The target is a cyclase from Actinomycetes, and the sequence shown may be one domain of it. The binder is a nanobody, a single antibody domain, numbered here straight along its chain. Everything below, shapes and outcomes alike, is a structure prediction model's opinion of the interface; none of it was measured in a lab.

Target sequence: MPTLYIEHPVTDFATWKTAFDRFAGARADAGVRRHRVRRPVDDPAYVVVDLDFDDVAGAERFLGFLKSTVWGSPENAPALAGAPRTRILETAEDHQGSEPSTST
Starting binder sequence: QVQLQESGGGLVQPGGSLRLSCAASGSTISSLWAGWYRQAPGKQREPVAISFSNGSTQYAEPVKGRFTISRDNAQNKVYLQMNSLKPEDTAVYYCWLFDLERVTQSWGQGTQVTVSS

Computed backbone of the complex, before any changes:
């Protein structure tokens, strides 16, 4: 399952997250199977996002949407504070270590 | 080539309503994202409402609860019902389509909406 990896600085996380959430419909329709939003522990004005797709072509198309329509528009990306860095990644290994209980 | 034609703009008093219509030709809209953007004088073009092909919708905060986007895939049309209009809604409204498969977007020519006393 390929991943579109995105990182960039933000003006503030809450503004960024509100805008990110507005595109939940776009992600679902584009075939994003799951996402993870992470923040550097030492930089609260920065985001790291993984978007998982069924294939590389889906990841490439959605990246094209982000570049052409989202990141060039202050109304779509109000918290963008620097150029995004992106990669499309394939999984080489996915190993789960010692697992805590699966029941709560 | 996809071509878009807006209609339904005009002059209306505050609190009034308008219904914008966008007719698409050259492609079917059923698999496309369809929406409305607006541009007020001296401002950047901004999104107003988007209808995704899976049936979900998205609205800009200033218009939530007042505007409703809809589409008619059989007639190849997109609509924007605008209620409780305010002077701040004065802008040129553009129909917008996005083809995710081709990573291309299409714009209409725009229709003027003016809200004033």
């Amino acid at each position: 399952m390929p991943t579109l990896y995105i990182e960039h600085p933000v003006t503030d996380f809450a503004t960024w997250k509100t805008a990110f959430d507005r595109f939940a419909g776009a992600r679902a329709d584009a075939g994003v199977r799951r996402h993870r939003v992470r923040r550097p522990v030492d930089d609260p004005a920065y985001v790291v996002v993984d978007l998982d797709f069924d294939d590389v072509a889906g990841a490439e198309r959605f990246l094209g949407f982000l570049k052409s329509t989202v990141w060039g528009s202050p109304e779509n990306a109000p918290a963008l504070a620097g150029a995004p860095r992106t990669r499309i990644l394939e999984t080489a290994e996915d190993h789960q270590g010692s697992e805590p209980s699966t029941s709560t | 080539q996809v071509q878009l034609q807006e209609s339904g703009g005009g002059l209306v008093q505050p609190g009034g309503s308008l219904r914008l219509s966008c007719a698409a030709s050259g492609s079917t809209i059923s698999s496309l994202w369809a929406g409305w953007y607006r541009q007020a004088p001296g401002k950047q073009r901004e999104p107003v409402a988007i209808s995704f092909s899976n049936g979900s919708t998205q609205y800009a905060e200033p218009v939530k609860g007042r505007f409703t986007i809809s589409r008619d895939n059989a007639q190849n049309k997109v609509y924007l019902q605008m209620n409780s209009l305010k002077p701040e809604d004065t802008a040129v409204y553009y129909c917008w389509l996005f083809d995710l498969e081709r990573v291309t977007q299409s714009w209409g020519q725009g229709t003027q909406v003016t809200v004033s006393s």

The site is mostly helical. One helix offers the target's Arg22, Phe23, Gly25, Ala26, Asp29 and Ala30; another offers Arg61, Phe62, Gly64, Phe65 and Thr69; a loop adds Glu75 and Asn76. So there are greasy patches, with charges set among them. The binder meets them with its three variable loops, CDR1 to CDR3, and some framework. Each candidate below changes the working design, which is the best so far.

Problem. Take Trp96→Tyr/Phe98→Tyr, both in CDR3. Trp96 packs against the target's Thr69, and Phe98 against its Phe65. Does this pair cost us anything in predicted binding?

Solution. Yes, a great deal of binding is predicted to be lost, and the starting design stays the working design. The model no longer settles on a placement it trusts, so there are no new contacts to read. Tyrosine is more polar than either old residue, which may suit these greasy contacts less well.

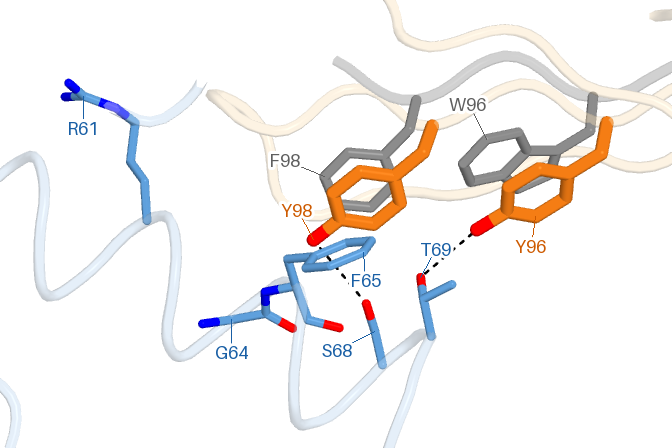
Trp96→Tyr and Phe98→Tyr near the target's Phe65 and Thr69, with the old side chains gray, the new ones orange and the target's residues blue. These views use one predicted model apiece and draw its polar contacts as dashes; some don't hold up in repeat predictions, and the text doesn't count them.

Problem. Next comes Phe52→Leu/Leu100→Ile. Phe52, in CDR2, lies on the target's Gly25 and Ala26; Leu100, in CDR3, packs on Ala30 and Arg61. I'm tempted to drop this candidate from the panel. Would that mean missing a better predicted binder?

Solution. No, drop it; a large decline is predicted, and the working design is unchanged. Again the model offers no dependable pose. Losing the aromatic ring at 52 is a plausible cause, but the two substitutions were not separated.

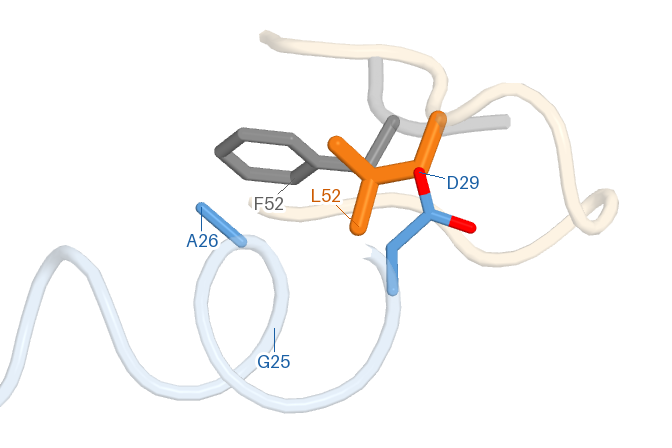
Phe52→Leu beside the target's Gly25, Ala26 and Asp29.

Problem. Consider Trp33→Tyr/Phe52→Trp. Trp33, in CDR1, packs on the target's Ala26, Phe62 and Phe65 and hydrogen-bonds to Asp29. Phe52 covers Gly25 and Ala26. Is the pair expected to increase the binder's affinity for the target?

Solution. No; a large decrease is expected, and the working design stands. The predicted placement is too uncertain to interpret. Both positions keep an aromatic ring, so the size of the side chains may matter here as well as their type.

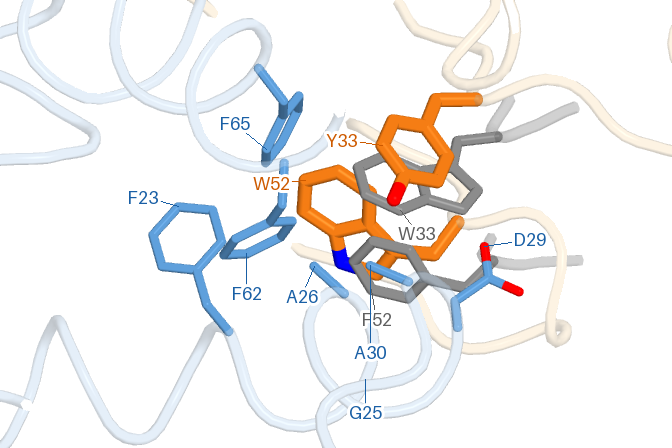
Trp33→Tyr and Phe52→Trp around the target's Ala26, Asp29, Phe62 and Phe65.

Problem. Now Ser53→Lys/Gln58→Asn, both in CDR2. Ser53 hydrogen-bonds to the target's Asp29 through both its backbone and its side chain, while Gln58 packs on Arg22. If you can, please tell me: does the binder become less sticky toward the target?

Solution. No, it is predicted to become stickier, and this candidate becomes the working design. Lys53 keeps the backbone hydrogen bond and packs on Asp29; Asn58 makes only light contact with Arg22, Phe23 and Asn76. A positive lysine near a negative aspartate is a likely benefit, though the pair was tried together.

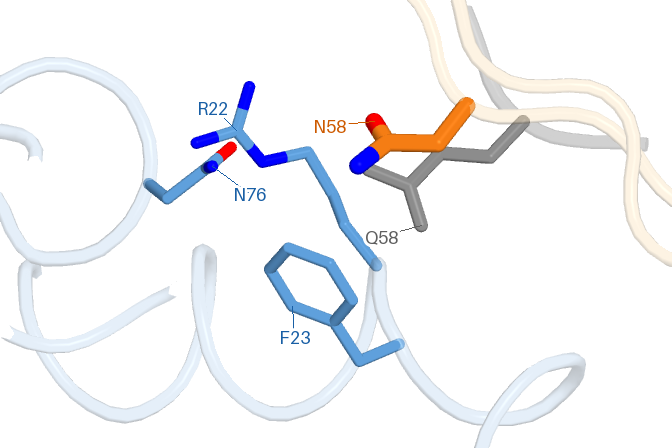
Gln58→Asn near the target's Arg22, Phe23 and Asn76.

Problem. Try Trp33→Tyr/Leu100→Trp. In the working design Trp33 packs on the target's Ala26, Asp29 and Phe65 and hydrogen-bonds to Asp29; Leu100 packs on Ala30 and Arg61. Up, down, or flat: predicted binding after the pair?

Solution. Down, and far down; the working design remains. Tyr33 still touches Asp29 and Phe65 but loses Ala26 and the hydrogen bond. Trp100 adds Phe62 to its contacts, yet the binder's Glu101 loses its salt bridge and packing with Arg61. The bulkier residue at 100 may disturb its neighbor.

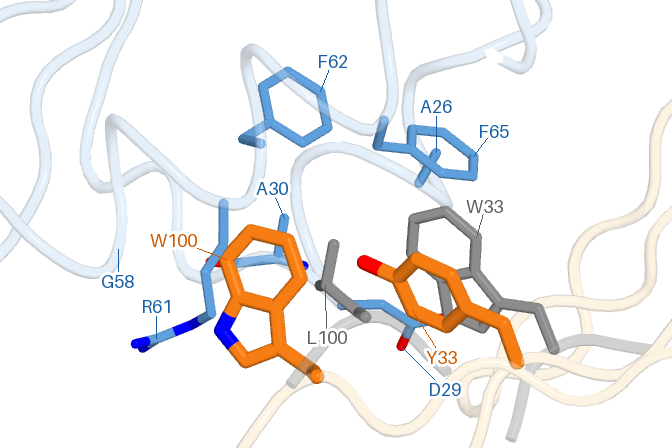
Trp33→Tyr and Leu100→Trp among the target's Ala26, Asp29, Arg61 and Phe65.

Problem. Here is Lys53→Asn/Ser56→Asn. Lys53 packs on the target's Asp29 and hydrogen-bonds to it through its backbone; Ser56 only grazes Gly25. Estimate whether the pair improves, impairs, or maintains binding.

Solution. It likely impairs binding, and severely, so the working design is kept. Asn53 holds the backbone hydrogen bond but no longer packs on Asp29. Asn56 gains packing on Gly25, and Glu101 loses its packing on Arg61. Asparagine has no charge to offer Asp29, which may be part of the loss.

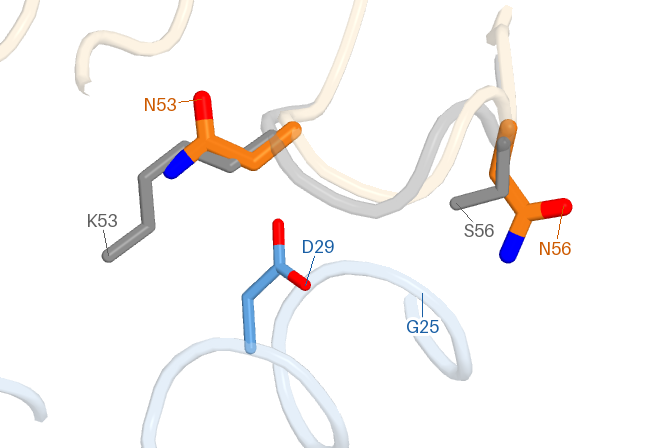
Lys53→Asn and Ser56→Asn beside the target's Gly25 and Asp29.

Problem. Does Phe52→Met/Phe98→Leu cost us anything in predicted binding? Phe52 packs on the target's Phe23, Gly25 and Ala26, and Phe98 on Phe65.

Solution. Yes, a large loss is predicted, and the working design does not change. The model gives no pose worth reading. Both new residues are greasy but lack a ring, so hydrophobicity alone may not be enough here.

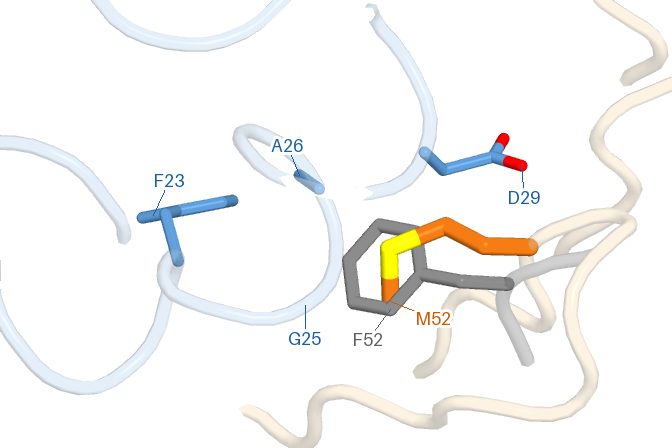
Phe52→Met near the target's Phe23, Gly25 and Ala26.

Problem. The next candidate is Asn54→Ile/Leu100→Phe. Asn54, in CDR2, packs on the target's Asp29, hydrogen-bonds to it through both side chain and backbone, and reaches the backbone of Gly25. Leu100 packs on Ala30 and Arg61. If I drop this candidate, do I miss a better predicted binder?

Solution. No, drop it; predicted binding declines, and the working design stays. Phe100 adds contacts with Phe62 and Phe65, and the binder's Tyr37 gains a hydrogen bond to Asn76, but Glu101 loses its packing on Arg61. Ile54 keeps only the backbone hydrogen bond and the packing on Asp29. Its side chain cannot hydrogen-bond, a probable handicap.

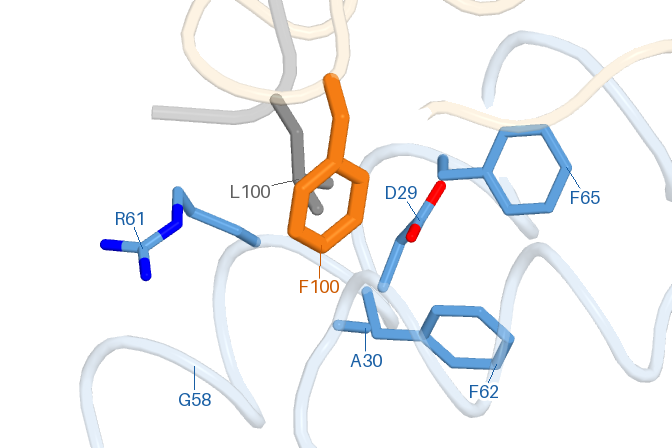
Leu100→Phe near the target's Ala30, Arg61, Phe62 and Phe65.

Problem. Is Asn58→Ser/Phe98→Tyr expected to increase affinity? Asn58 lightly touches the target's Arg22, Phe23 and Asn76; Phe98 packs on Phe65.

Solution. No; roughly no change is expected, and the working design is kept. Ser58 hydrogen-bonds to the backbone of Arg22, and Tyr98 still packs on Phe65. Keeping an aromatic ring at 98 may be what preserves that contact.

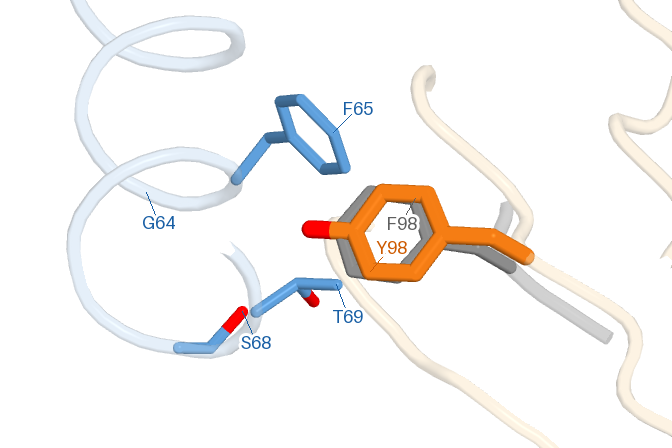
Phe98→Tyr near the target's Gly64, Phe65 and Thr69.

Problem. With Ser56→Pro/Asn58→Gln, does the binder become less sticky toward the target? Ser56 grazes the target's Gly25, and Asn58 makes its light contacts with Arg22, Phe23 and Asn76.

Solution. No, about equally sticky by prediction, so the working design stays. Pro56 packs on Gly25, Gln58 packs on Arg22, and the backbone of Gly55 gains a hydrogen bond to Asp29. Against that, Lys53 and Asn54 lose their packing on Asp29, and Asn54 its hydrogen bond to the backbone of Gly25. Gains and losses may simply offset.

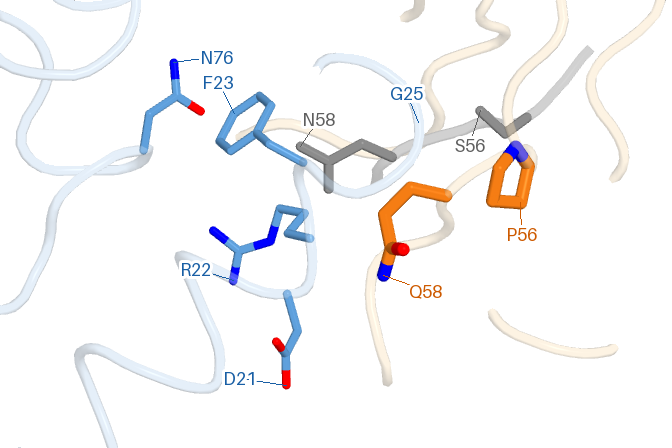
Ser56→Pro and Asn58→Gln around the target's Arg22, Phe23 and Gly25.

Problem. Up, down, or flat: predicted binding after Asn54→His/Arg102→Glu? Asn54 packs on the target's Asp29 and hydrogen-bonds to it and to the backbone of Gly25. Arg102, in CDR3, has no steady target contact.

Solution. Up, and this candidate becomes the working design. His54 keeps its side-chain hydrogen bond and packing on Asp29 but gives up the other hydrogen bonds; Glu102 still touches nothing steadily. Histidine can carry positive charge, which could suit Asp29, but the contacts do not really explain the gain.

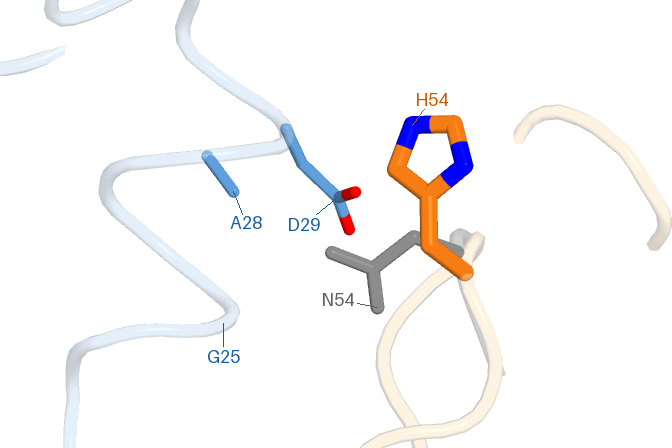
Asn54→His beside the target's Gly25 and Asp29.

Problem. Estimate whether Phe98→Leu/Val103→Asp improves, impairs, or maintains binding. Phe98 packs on the target's Phe65; Val103, also in CDR3, packs on Arg61 and Gly64.

Solution. It likely impairs binding badly, and the working design holds its place. No trustworthy pose emerges. Aspartate's charge is opposite to that of Arg61, but any such attraction evidently does not rescue the pair; losing greasy surface at both positions may weigh more.

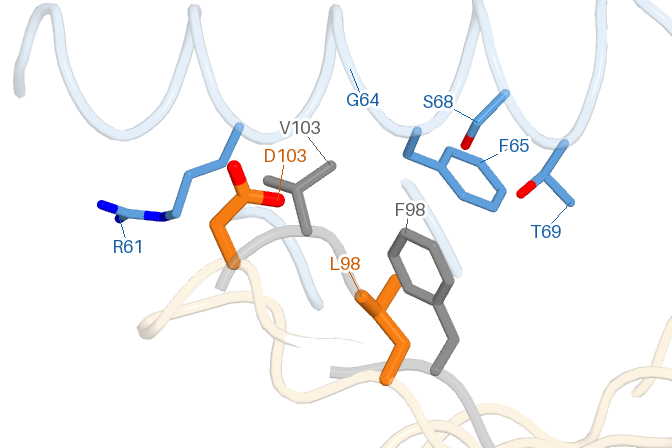
Phe98→Leu and Val103→Asp near the target's Arg61, Gly64 and Phe65.

Problem. Does Lys53→Ser/Asn58→Gln, which restores the starting residues at both positions, cost us anything in predicted binding? Lys53 packs on the target's Asp29 and bonds to it through its backbone; Asn58 now packs on Arg22.

Solution. Yes, a large loss is predicted, and the working design is unchanged. Yet Ser53 hydrogen-bonds to Asp29 through side chain and backbone, and Gln58 reaches the backbone of Asp21 and Arg22 while packing on Arg22. These contacts do not explain the drop; losing lysine's charge near Asp29 is one possible reason.

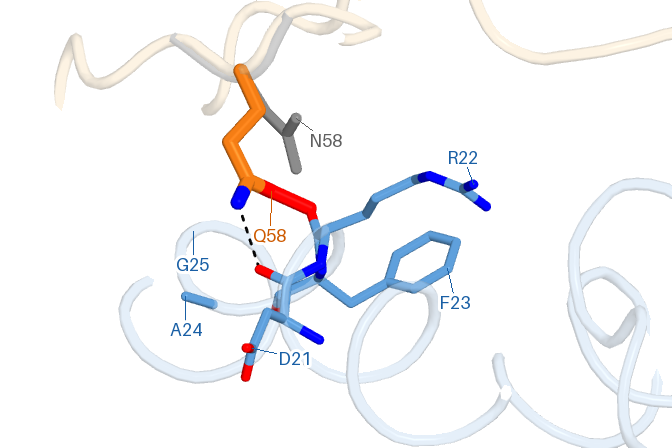
Asn58→Gln near the target's Asp21, Arg22 and Phe23, with the old binder laid onto the new pose.

Problem. I'm tempted to drop Thr57→Tyr/Leu100→Asn. Thr57, in CDR2, grazes the target's Arg22, and Leu100 packs on Ala30 and Arg61. Would a better predicted binder be missed?

Solution. No, drop it; predicted binding falls sharply, and the working design stays. The model finds no convincing pose. Polar asparagine is probably a poor replacement for leucine's greasy contact, though Tyr57 could also contribute.

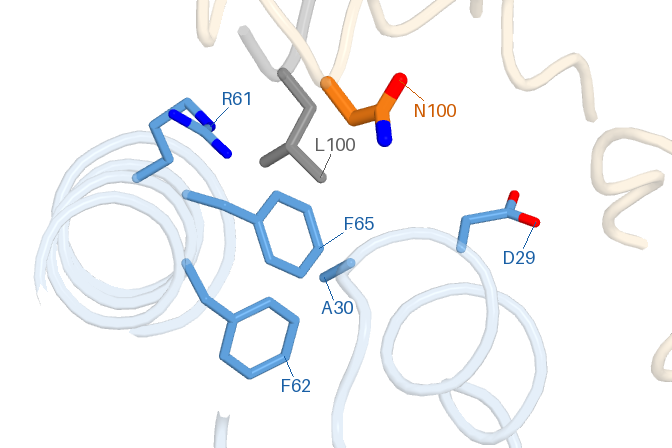
Leu100→Asn near the target's Ala30, Arg61 and Phe65.

Problem. Is Ile50→Tyr/Glu101→Asn expected to increase affinity? Ile50, in CDR2, has no steady target contact. Glu101, in CDR3, packs on the target's Arg61 and forms a salt bridge with it.

Solution. Yes, an increase is expected, and this candidate becomes the working design. Tyr50 packs on Phe23 and Asn76 and hydrogen-bonds to Asn76, while Asn58 gains a hydrogen bond to Arg22. Asn101 only grazes Arg61, so the salt bridge is gone. Tyrosine, both aromatic and polar, suits this mixed spot and may outweigh that loss.

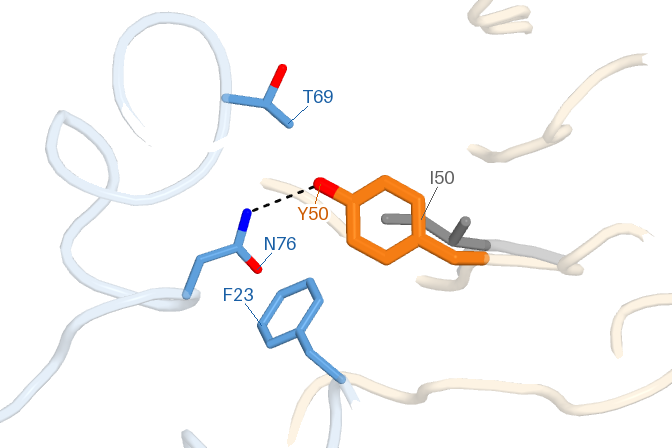
Ile50→Tyr beside the target's Phe23, Thr69 and Asn76.

Problem. If you can, please tell me: with His54→Thr/Trp96→Thr, does the binder become less sticky toward the target? His54 packs on the target's Asp29 and hydrogen-bonds to it; Trp96 packs on Thr69.

Solution. Yes, much less sticky by prediction, and the working design is kept. There is no reliable pose to inspect. Threonine is far smaller than tryptophan and has no ring, so lost contact at 96 is a reasonable suspicion, not a proven cause.

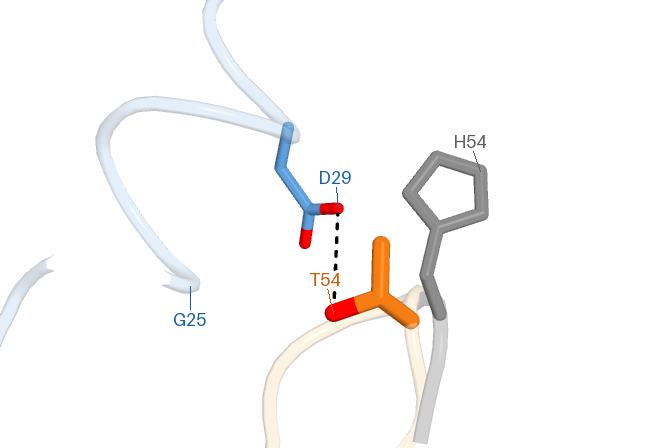
His54→Thr beside the target's Gly25 and Asp29.

Problem. Up, down, or flat: predicted binding after Asn58→Tyr/Phe98→Trp? Asn58 packs on the target's Arg22 and hydrogen-bonds to its side chain and backbone; Phe98 packs on Phe65.

Solution. Down, so the working design stays. Tyr58 packs on Arg22 and Phe23 and hydrogen-bonds to Asn76 and the backbone of Glu75; Trp98 reaches Ser68 as well as Phe65. Elsewhere, Trp33 gains Phe62 and the binder's Glu61 a salt bridge with Arg22, while Tyr59 loses its backbone hydrogen bond to Arg22 and Leu100 its packing on Arg61. The contacts alone do not account for the decline; the added bulk may fit poorly.

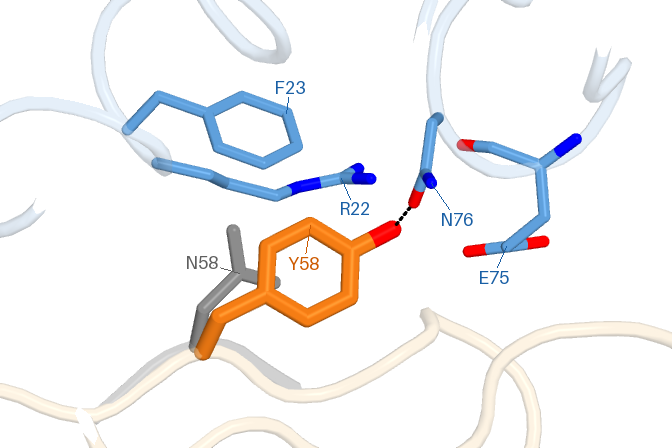
Asn58→Tyr near the target's Arg22, Phe23, Glu75 and Asn76.

The best design overall is therefore the one that took on Tyr50 and Asn101, on top of Lys53, Asn58, His54 and Glu102. It is predicted to bind far better than the start.

Final binder sequence: QVQLQESGGGLVQPGGSLRLSCAASGSTISSLWAGWYRQAPGKQREPVAYSFKHGSTNYAEPVKGRFTISRDNAQNKVYLQMNSLKPEDTAVYYCWLFDLNEVTQSWGQGTQVTVSS

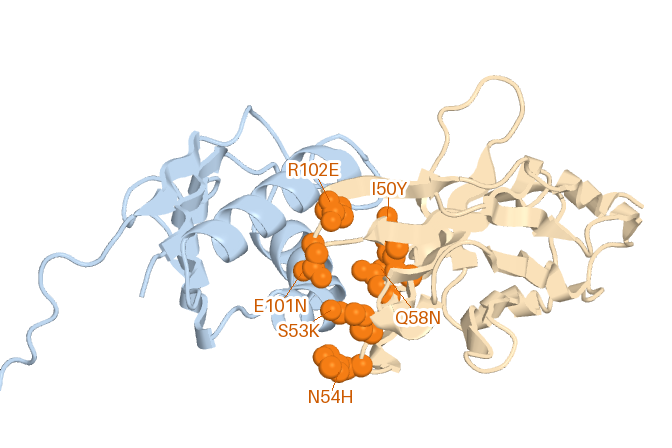
The whole final complex, with the target pale blue, the binder pale orange, and the side chains that differ from the start shown as orange spheres.

What does this target want from a binder? The predictions favor a greasy, largely aromatic core: Trp33 against Ala26 and Phe65, Phe52 over Phe23, Gly25 and Ala26, Trp96 on Thr69, and Phe98 on Phe65. Every replacement tried at 33, 52 or 96 came in a pair that fell sharply, so those residues are best left alone, even if the blame within each pair is unsettled. Position 98 is a little more forgiving: tyrosine held up beside Ser58, but not beside Tyr96. Leu100 and Val103 complete the core against Ala30, Arg61 and Gly64, and no pair that altered either one did well.

Around Asp29, the predictions favor lysine at 53, since both pairs that removed it fell sharply. At 54, a side chain that hydrogen-bonds to Asp29 looks useful, with histidine in the best design. Near Phe23 and Asn76, tyrosine at 50 looks valuable, though it arrived together with Asn101. Position 58, facing Arg22, appears to tolerate small or medium polar residues, while tyrosine there appeared only in a pair that declined.

What to avoid is trimming the aromatic core, putting polar or charged residues in its greasy contacts, or adding bulk just to touch more of the target. Several candidates gained contacts and were still predicted to bind worse.